The target is a HicA family toxin from a type II toxin-antitoxin system of a Gammaproteobacteria bacterium. Its binding site spans several strands, a helix and nearby loops, and mixes hydrophobic with charged side chains. All structures and outcomes here are computed, not measured in an assay.

Target sequence: MAKPCTYRKLIKILKKHDSRFVIEEKRGKGSERMILHPDIDGREAAYPVKCHGEGTELRTGTVDAILRRFNLPKNLV

Starting binder, an 84-residue minibinder: QRIDFDFPPNMPFRDLVVSVGFIIKRLGASRRIRRTYRRIRRNYRRRVAANPEPPEDSDDEAYRRDRRALRRILRRLRELQAQQ

Predicted structure:
Amino acid sequence: MAKPCTYRKLIKILKKHDSRFVIEEKRGKGSERMILHPDIDGREAAYPVKCHGEGTELRTGTVDAILRRFNLPKNLV
Amino acid sequence: QRIDFDFPPNMPFRDLVVSVGFIIKRLGASRRIRRTYRRIRRNYRRRVAANPEPPEDSDDEAYRRDRRALRRILRRLRELQAQQ
Repeated sequence: MAKPCTYRKLIKILKKHDSRFVIEEKRGKGSERMILHPDIDGREAAYPVKCHGEGTELRTGTVDAILRRFNLPKNLV
Repeated sequence: QRIDFDFPPNMPFRDLVVSVGFIIKRLGASRRIRRTYRRIRRNYRRRVAANPEPPEDSDDEAYRRDRRALRRILRRLRELQAQQ
């Protein structure tokens, strides 16, 4: 099971691991963000997250699902 | 731009609700799909308000039914994307 971490820390870790990770913010406003990668198993992959600021702590279940979505090892976080 | 909607089976129910909502906003959806989604989101919000414990591991039939309905919506949205 992955450790909890803040949104800011998770994004930093992802981009350090693979610079192709991109964050898409909803146009205009809102707390929803989309974590994007152009090529996971030959397809563009996405995982939406709700973020109420860069310091928002993500639950361990969310961190696990993000890592699994992007085929990343659990010890990355 | 084509997005893979095959979310992992361990995805928490809350995250699945957020994901479907985000995709509906991005792709658009029929009135029927939006109505079904809003009902599920309302039910989820009511359950969390009554019991703040995370419901992700619940074997409750209502959660299973709603998870199946959300996955069906995702399949229909995937089909819509492929037609574009």

Mutations are always in the binder, and each design is built from, and compared with, the best design so far.

## Design 1

The variant changing aspartate 15 to serine and lysine 25 to threonine is predicted to lose affinity. In the first helix, Asp15 hydrogen-bonds to target Tyr47 and Thr62, while Lys25 pairs with target Glu32. The variant cannot be placed reliably; shorter, neutral side chains may miss these partners.

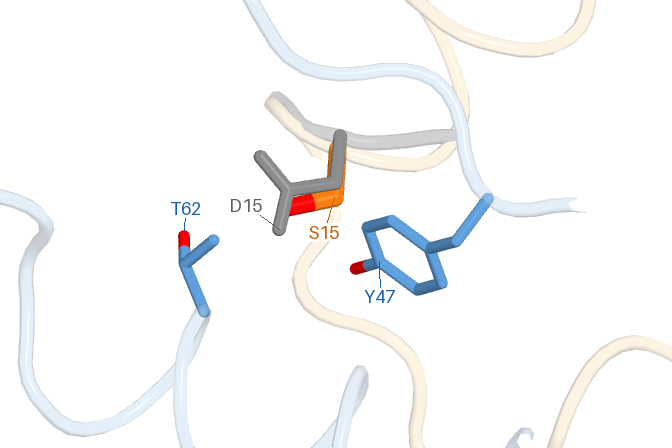
Aspartate 15 to serine, overlaid on the earlier pose near target Tyr47 and Thr62, with the old side chain gray, the new one orange and target residues blue. Throughout, dashed lines are the polar contacts of just the one model drawn; some don't hold up in repeat predictions, and the text doesn't count them.

## Design 2

Changing arginine 2 to tryptophan and arginine 14 to asparagine leaves a weaker predicted binder. Arg2, in the N-terminal loop, grazes target Glu44, and helical Arg14 lies near the like-charged target Arg59. The new pose is uncertain, and neither mutation can be singled out.

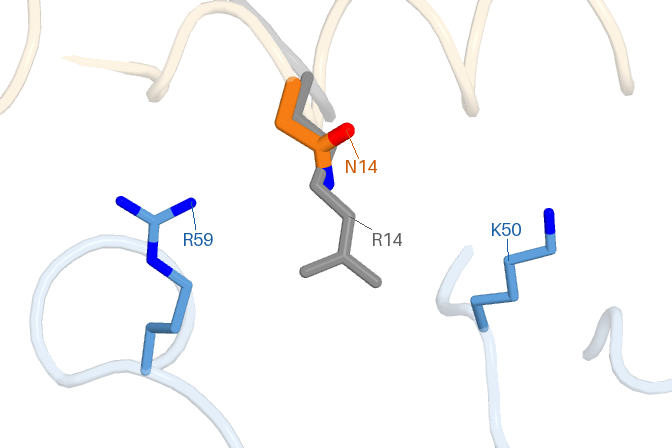
Arginine 14 to asparagine, with target Lys50 and Arg59.

## Design 3

Arginine 14 to serine brings no appreciable change in predicted binding. Serine removes the positive charge near target Arg59 and only brushes that residue, suggesting that the repulsion costs little in this pose.

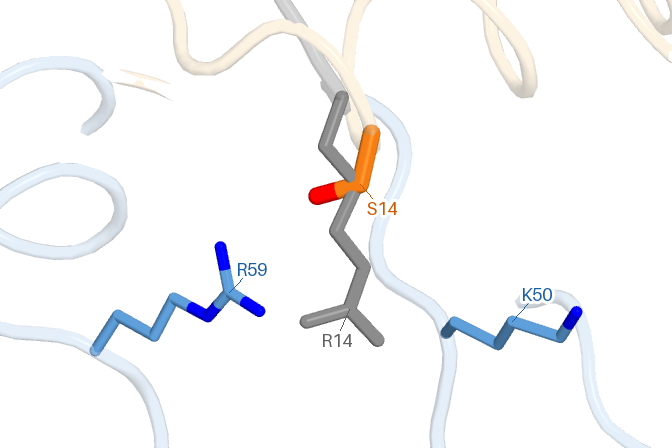
Arginine 14 to serine, with target Lys50 and Arg59.

## Design 4

With arginine 2 to lysine and serine 19 to threonine, predicted binding is better. Lys2 forms a backbone-to-backbone hydrogen bond with target Glu44, while helical Thr19 touches target Pro48 more lightly than serine does.

Binder Phe7 moves from target Tyr47 and Pro48 to Arg69, which also hydrogen-bonds with binder Asp6 through a backbone group, and binder Arg14 now meets target Lys50. A reseated loop may explain the gain. Both mutations are carried forward.

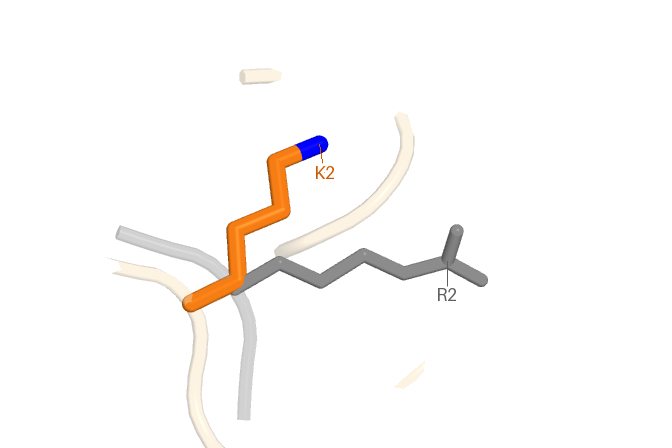
Arginine 2 to lysine, with the old binder overlaid on the new pose and no target residue close enough to draw.

## Design 5

For arginine 14 to isoleucine with aspartate 15 to histidine, the computed outcome is strongly negative. Arg14 rests against target Lys50, and Asp15 hydrogen-bonds to Tyr47 beside Pro48. No dependable pose emerges. Histidine may fit aspartate's place poorly, although isoleucine could also be responsible.

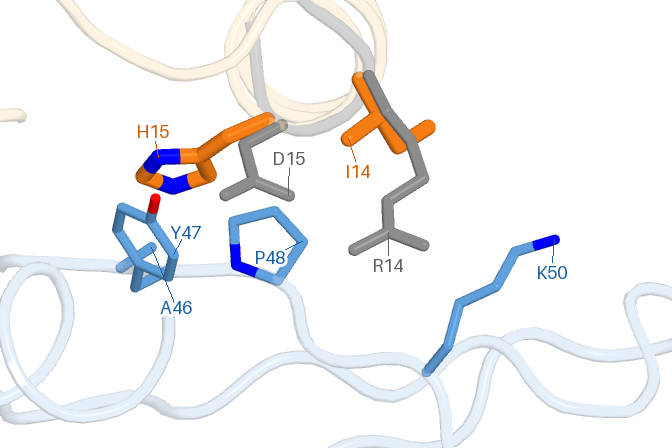
Arginine 14 to isoleucine and aspartate 15 to histidine, overlaid on the earlier pose near target Ala46, Tyr47, Pro48 and Lys50.

## Design 6

The variant with aspartate 15 to glutamine and phenylalanine 22 to tryptophan is expected to lose affinity. Gln15 keeps contact with target Pro48 but loses Tyr47, as does binder Met11. Trp22, in the first helix, retains phenylalanine's contacts with target Met34, Leu36 and Ala46, reaches Glu44 and hydrogen-bonds to Glu24. The loss at Tyr47 may outweigh these additions.

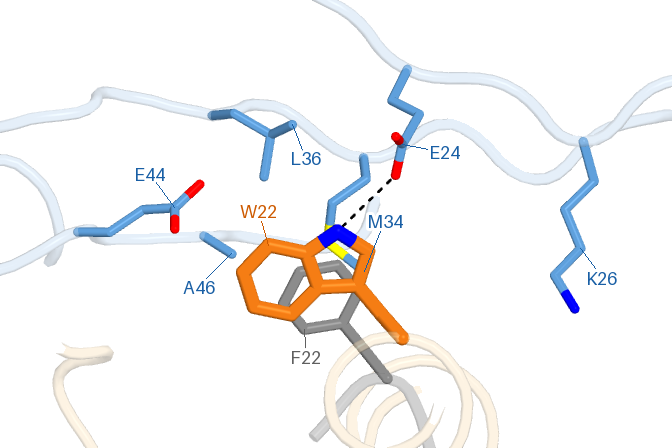
Phenylalanine 22 to tryptophan, with target Glu24, Lys26, Met34, Leu36, Glu44 and Ala46.

## Design 7

Valine 17 to leucine and phenylalanine 22 to tyrosine give a much stronger predicted binder. Neither residue at helical position 17 makes steady target contact. Tyr22 keeps an aromatic ring against target Met34 and Ala46 but leaves Leu36, and binder Asp6 loses its bond to target Arg69.

The contacts do not explain the gain. Leucine's greater helix propensity or tyrosine's more polar edge could contribute. Both mutations are kept.

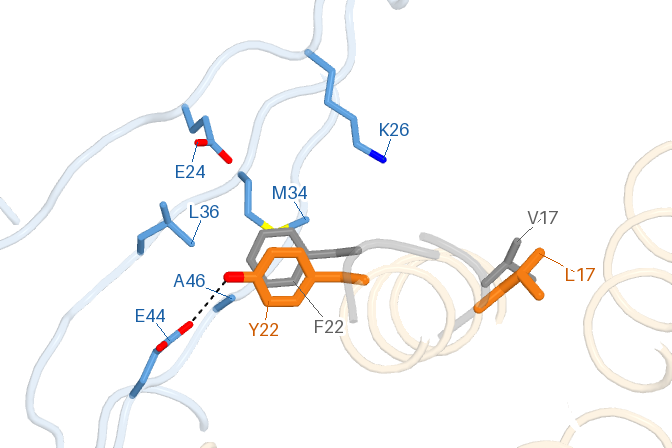
Phenylalanine 22 to tyrosine and valine 17 to leucine, with target Glu24, Lys26, Met34, Leu36, Glu44 and Ala46.

## Design 8

Lysine 2 to glutamate with methionine 11 to valine is a large predicted regression. Glu2 preserves the backbone bond to target Glu44, but the shorter Val11, in the loop, scarcely reaches Tyr47. Binder Pro8 also loses target Ala65 and Arg69, and binder Glu56 its salt bridge to Arg59. Looser packing is a plausible cause.

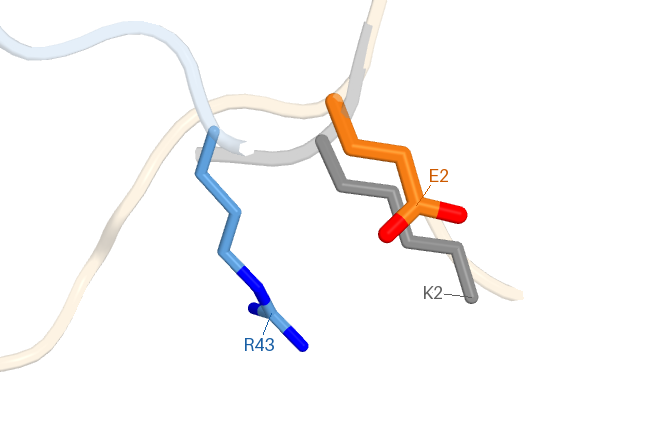
Lysine 2 to glutamate, with target Arg43.

## Design 9

With isoleucine 3 to histidine and aspartate 57 to glutamate, predicted binding is far worse. Both sit in loops, where Ile3 lightly contacts target Arg43 and Glu44, and Asp57 pairs with target Arg59. The variant's placement is unreliable, which these modest contacts do not explain.

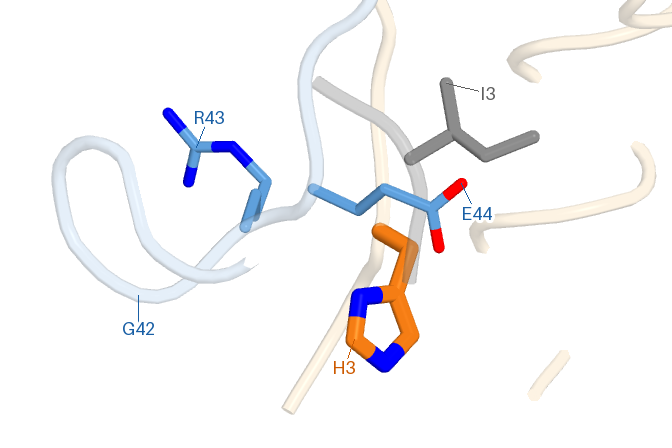
Isoleucine 3 to histidine, overlaid on the earlier pose near target Gly42, Arg43 and Glu44.

## Design 10

For threonine 19 to valine, the computed outcome is sharply negative. A methyl replaces the hydroxyl, and Val19 sits more firmly against target Pro48. However, binder Pro8 loses target Ala65, Arg68 and Arg69. The extra hydrophobic contact may draw the binder away from the target helix.

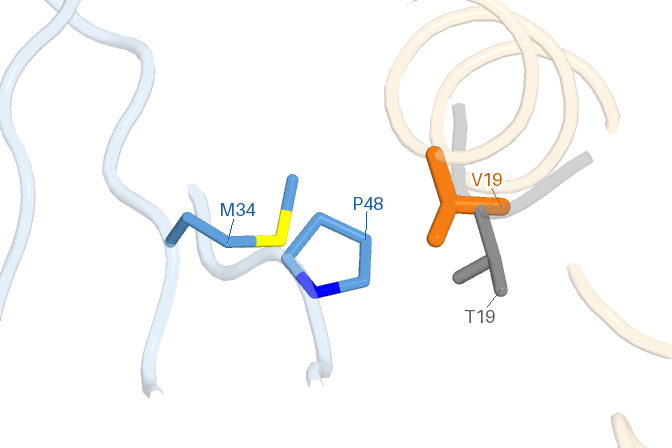
Threonine 19 to valine, with target Met34 and Pro48.

## Design 11

The tyrosine 22 to arginine variant is predicted to lose much affinity. Arginine gains a salt bridge to target Glu24 and still meets Met34, but gives up Ala46. A flexible, charged chain probably covers this hydrophobic patch less well than a ring.

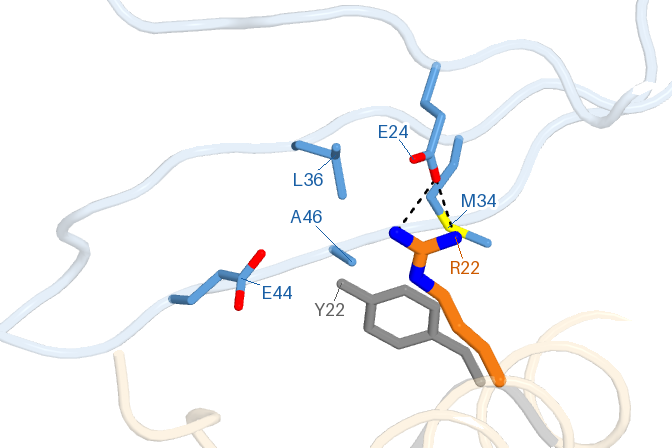
Tyrosine 22 to arginine, with target Glu24, Met34, Leu36, Glu44 and Ala46.

## Design 12

Aspartate 4 to serine yields a stronger predicted binder. This loop position gives up salt bridges to target Arg43 and Arg69, but keeps its contact with Arg43 and its backbone bonds involving Glu44 and Arg69. Serine adds a hydrogen bond to Arg69, and binder Asp6 regains its own.

A small hydroxyl side chain may fit more easily here and cost less to strip of water than a carboxylate. The mutation is carried forward.

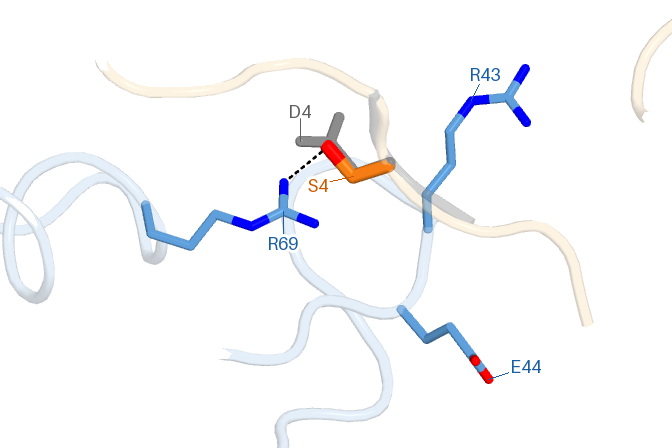
Aspartate 4 to serine, with target Arg43, Glu44 and Arg69.

## Design 13

Isoleucine 3 to leucine with methionine 11 to leucine is a steep predicted regression. Ile3 lies against target Glu44 and Met11 against Tyr47, whereas the variant has no trustworthy pose. Both positions remain hydrophobic, so shape probably matters at one or both.

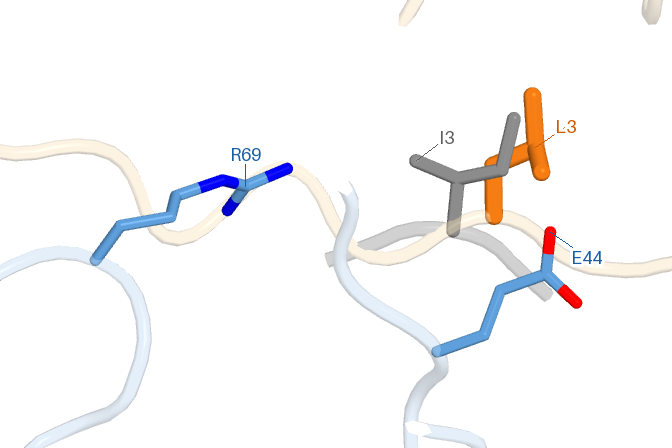
Isoleucine 3 to leucine, overlaid on the earlier pose near target Glu44 and Arg69.

## Design 14

With phenylalanine 5 to valine and arginine 14 to lysine, predicted binding is much worse. Phe5, in the loop, skims target Arg69, while Arg14 by now pairs with target Glu32 and rests against Lys50. Neither replacement holds a steady contact, the pose shifts, and binder Glu56 loses its salt bridge to target Arg59. Positive charge alone may not replace arginine's reach, though Val5 could be the cause.

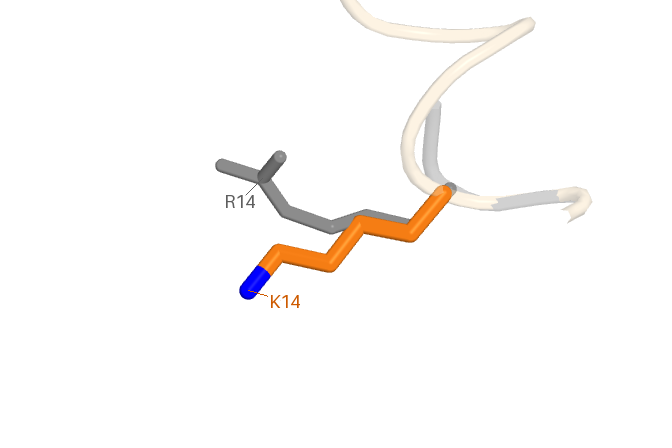
Arginine 14 to lysine, with the old binder overlaid on the new pose and no target residue close enough to draw.

## Design 15

For proline 8 to glutamate with arginine 14 to glutamine, the computed outcome is negative. Glu8 keeps target Ala65 and forms salt bridges with Arg68 and Arg69, while Gln14 keeps Lys50 but loses Glu32. Binder Ser4 and Phe7 lose their hold on target Arg69. Proline's rigidity may organize the loop in a way that added charge cannot replace.

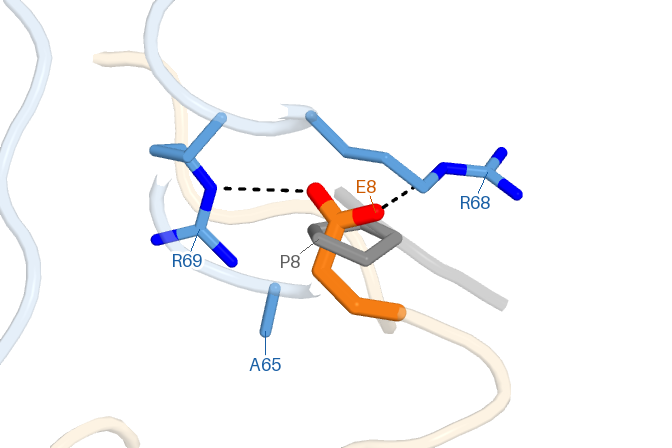
Proline 8 to glutamate, with target Ala65, Arg68 and Arg69.

## Design 16

The tyrosine 22 to isoleucine variant is expected to lose considerable affinity. The ring over target Met34 and Ala46 is removed, and the binder cannot be positioned with confidence. Hydrophobicity alone appears insufficient here.

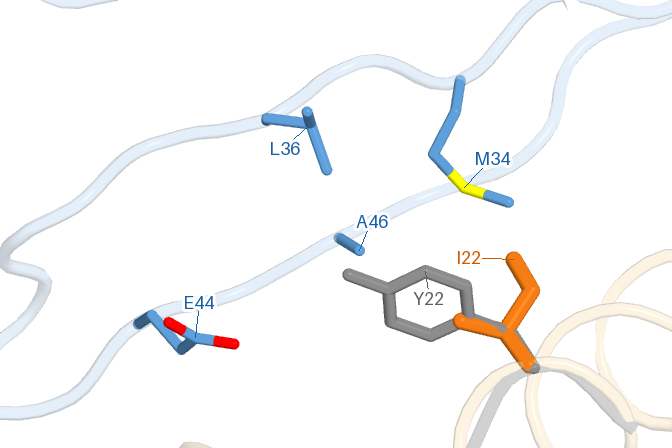
Tyrosine 22 to isoleucine, overlaid on the earlier pose near target Met34, Leu36, Glu44 and Ala46.

## Overall design

Design 12 is the best overall, with a confidently modelled interface and far better predicted binding than the start. It carries Lys2, Ser4, Leu17, Thr19 and Tyr22.

Final sequence: QKISFDFPPNMPFRDLLVTVGYIIKRLGASRRIRRTYRRIRRNYRRRVAANPEPPEDSDDEAYRRDRRALRRILRRLRELQAQQ

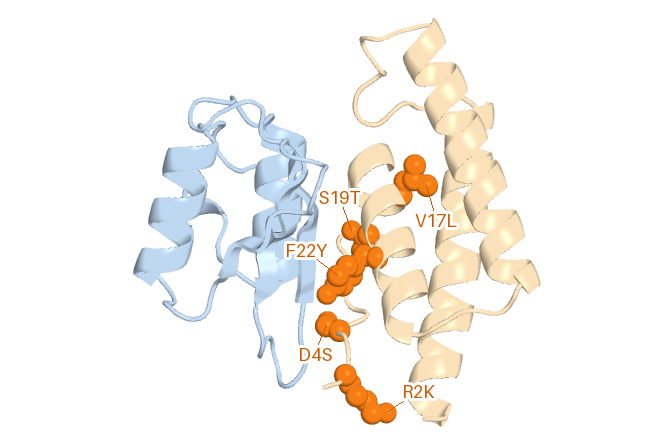
The final complex, with the target pale blue, the binder pale orange and side chains that differ from the start as orange spheres.

## What the target favors

The predictions favor an N-terminal binder loop whose backbone pairs with target Glu44, with a small, neutral serine at position 4 bonding to Arg69 and Pro8 resting on Ala65, Arg68 and Arg69. On the binder helix, they favor an aromatic ring at position 22 over target Met34 and Ala46, and a hydroxyl-bearing residue at 19.

Binder Met11 and Asp15 at target Tyr47, Ile3 at Glu44 and, in the later poses, Arg14 at Glu32 appear worth keeping, although the losses there all come from paired mutations. Acidic binder residues 53 and 56 complement target Arg59.

The predictions disfavor valine at 19, arginine or isoleucine at 22, and new salt bridges gained at the expense of ring packing or the loop's hold on the target helix.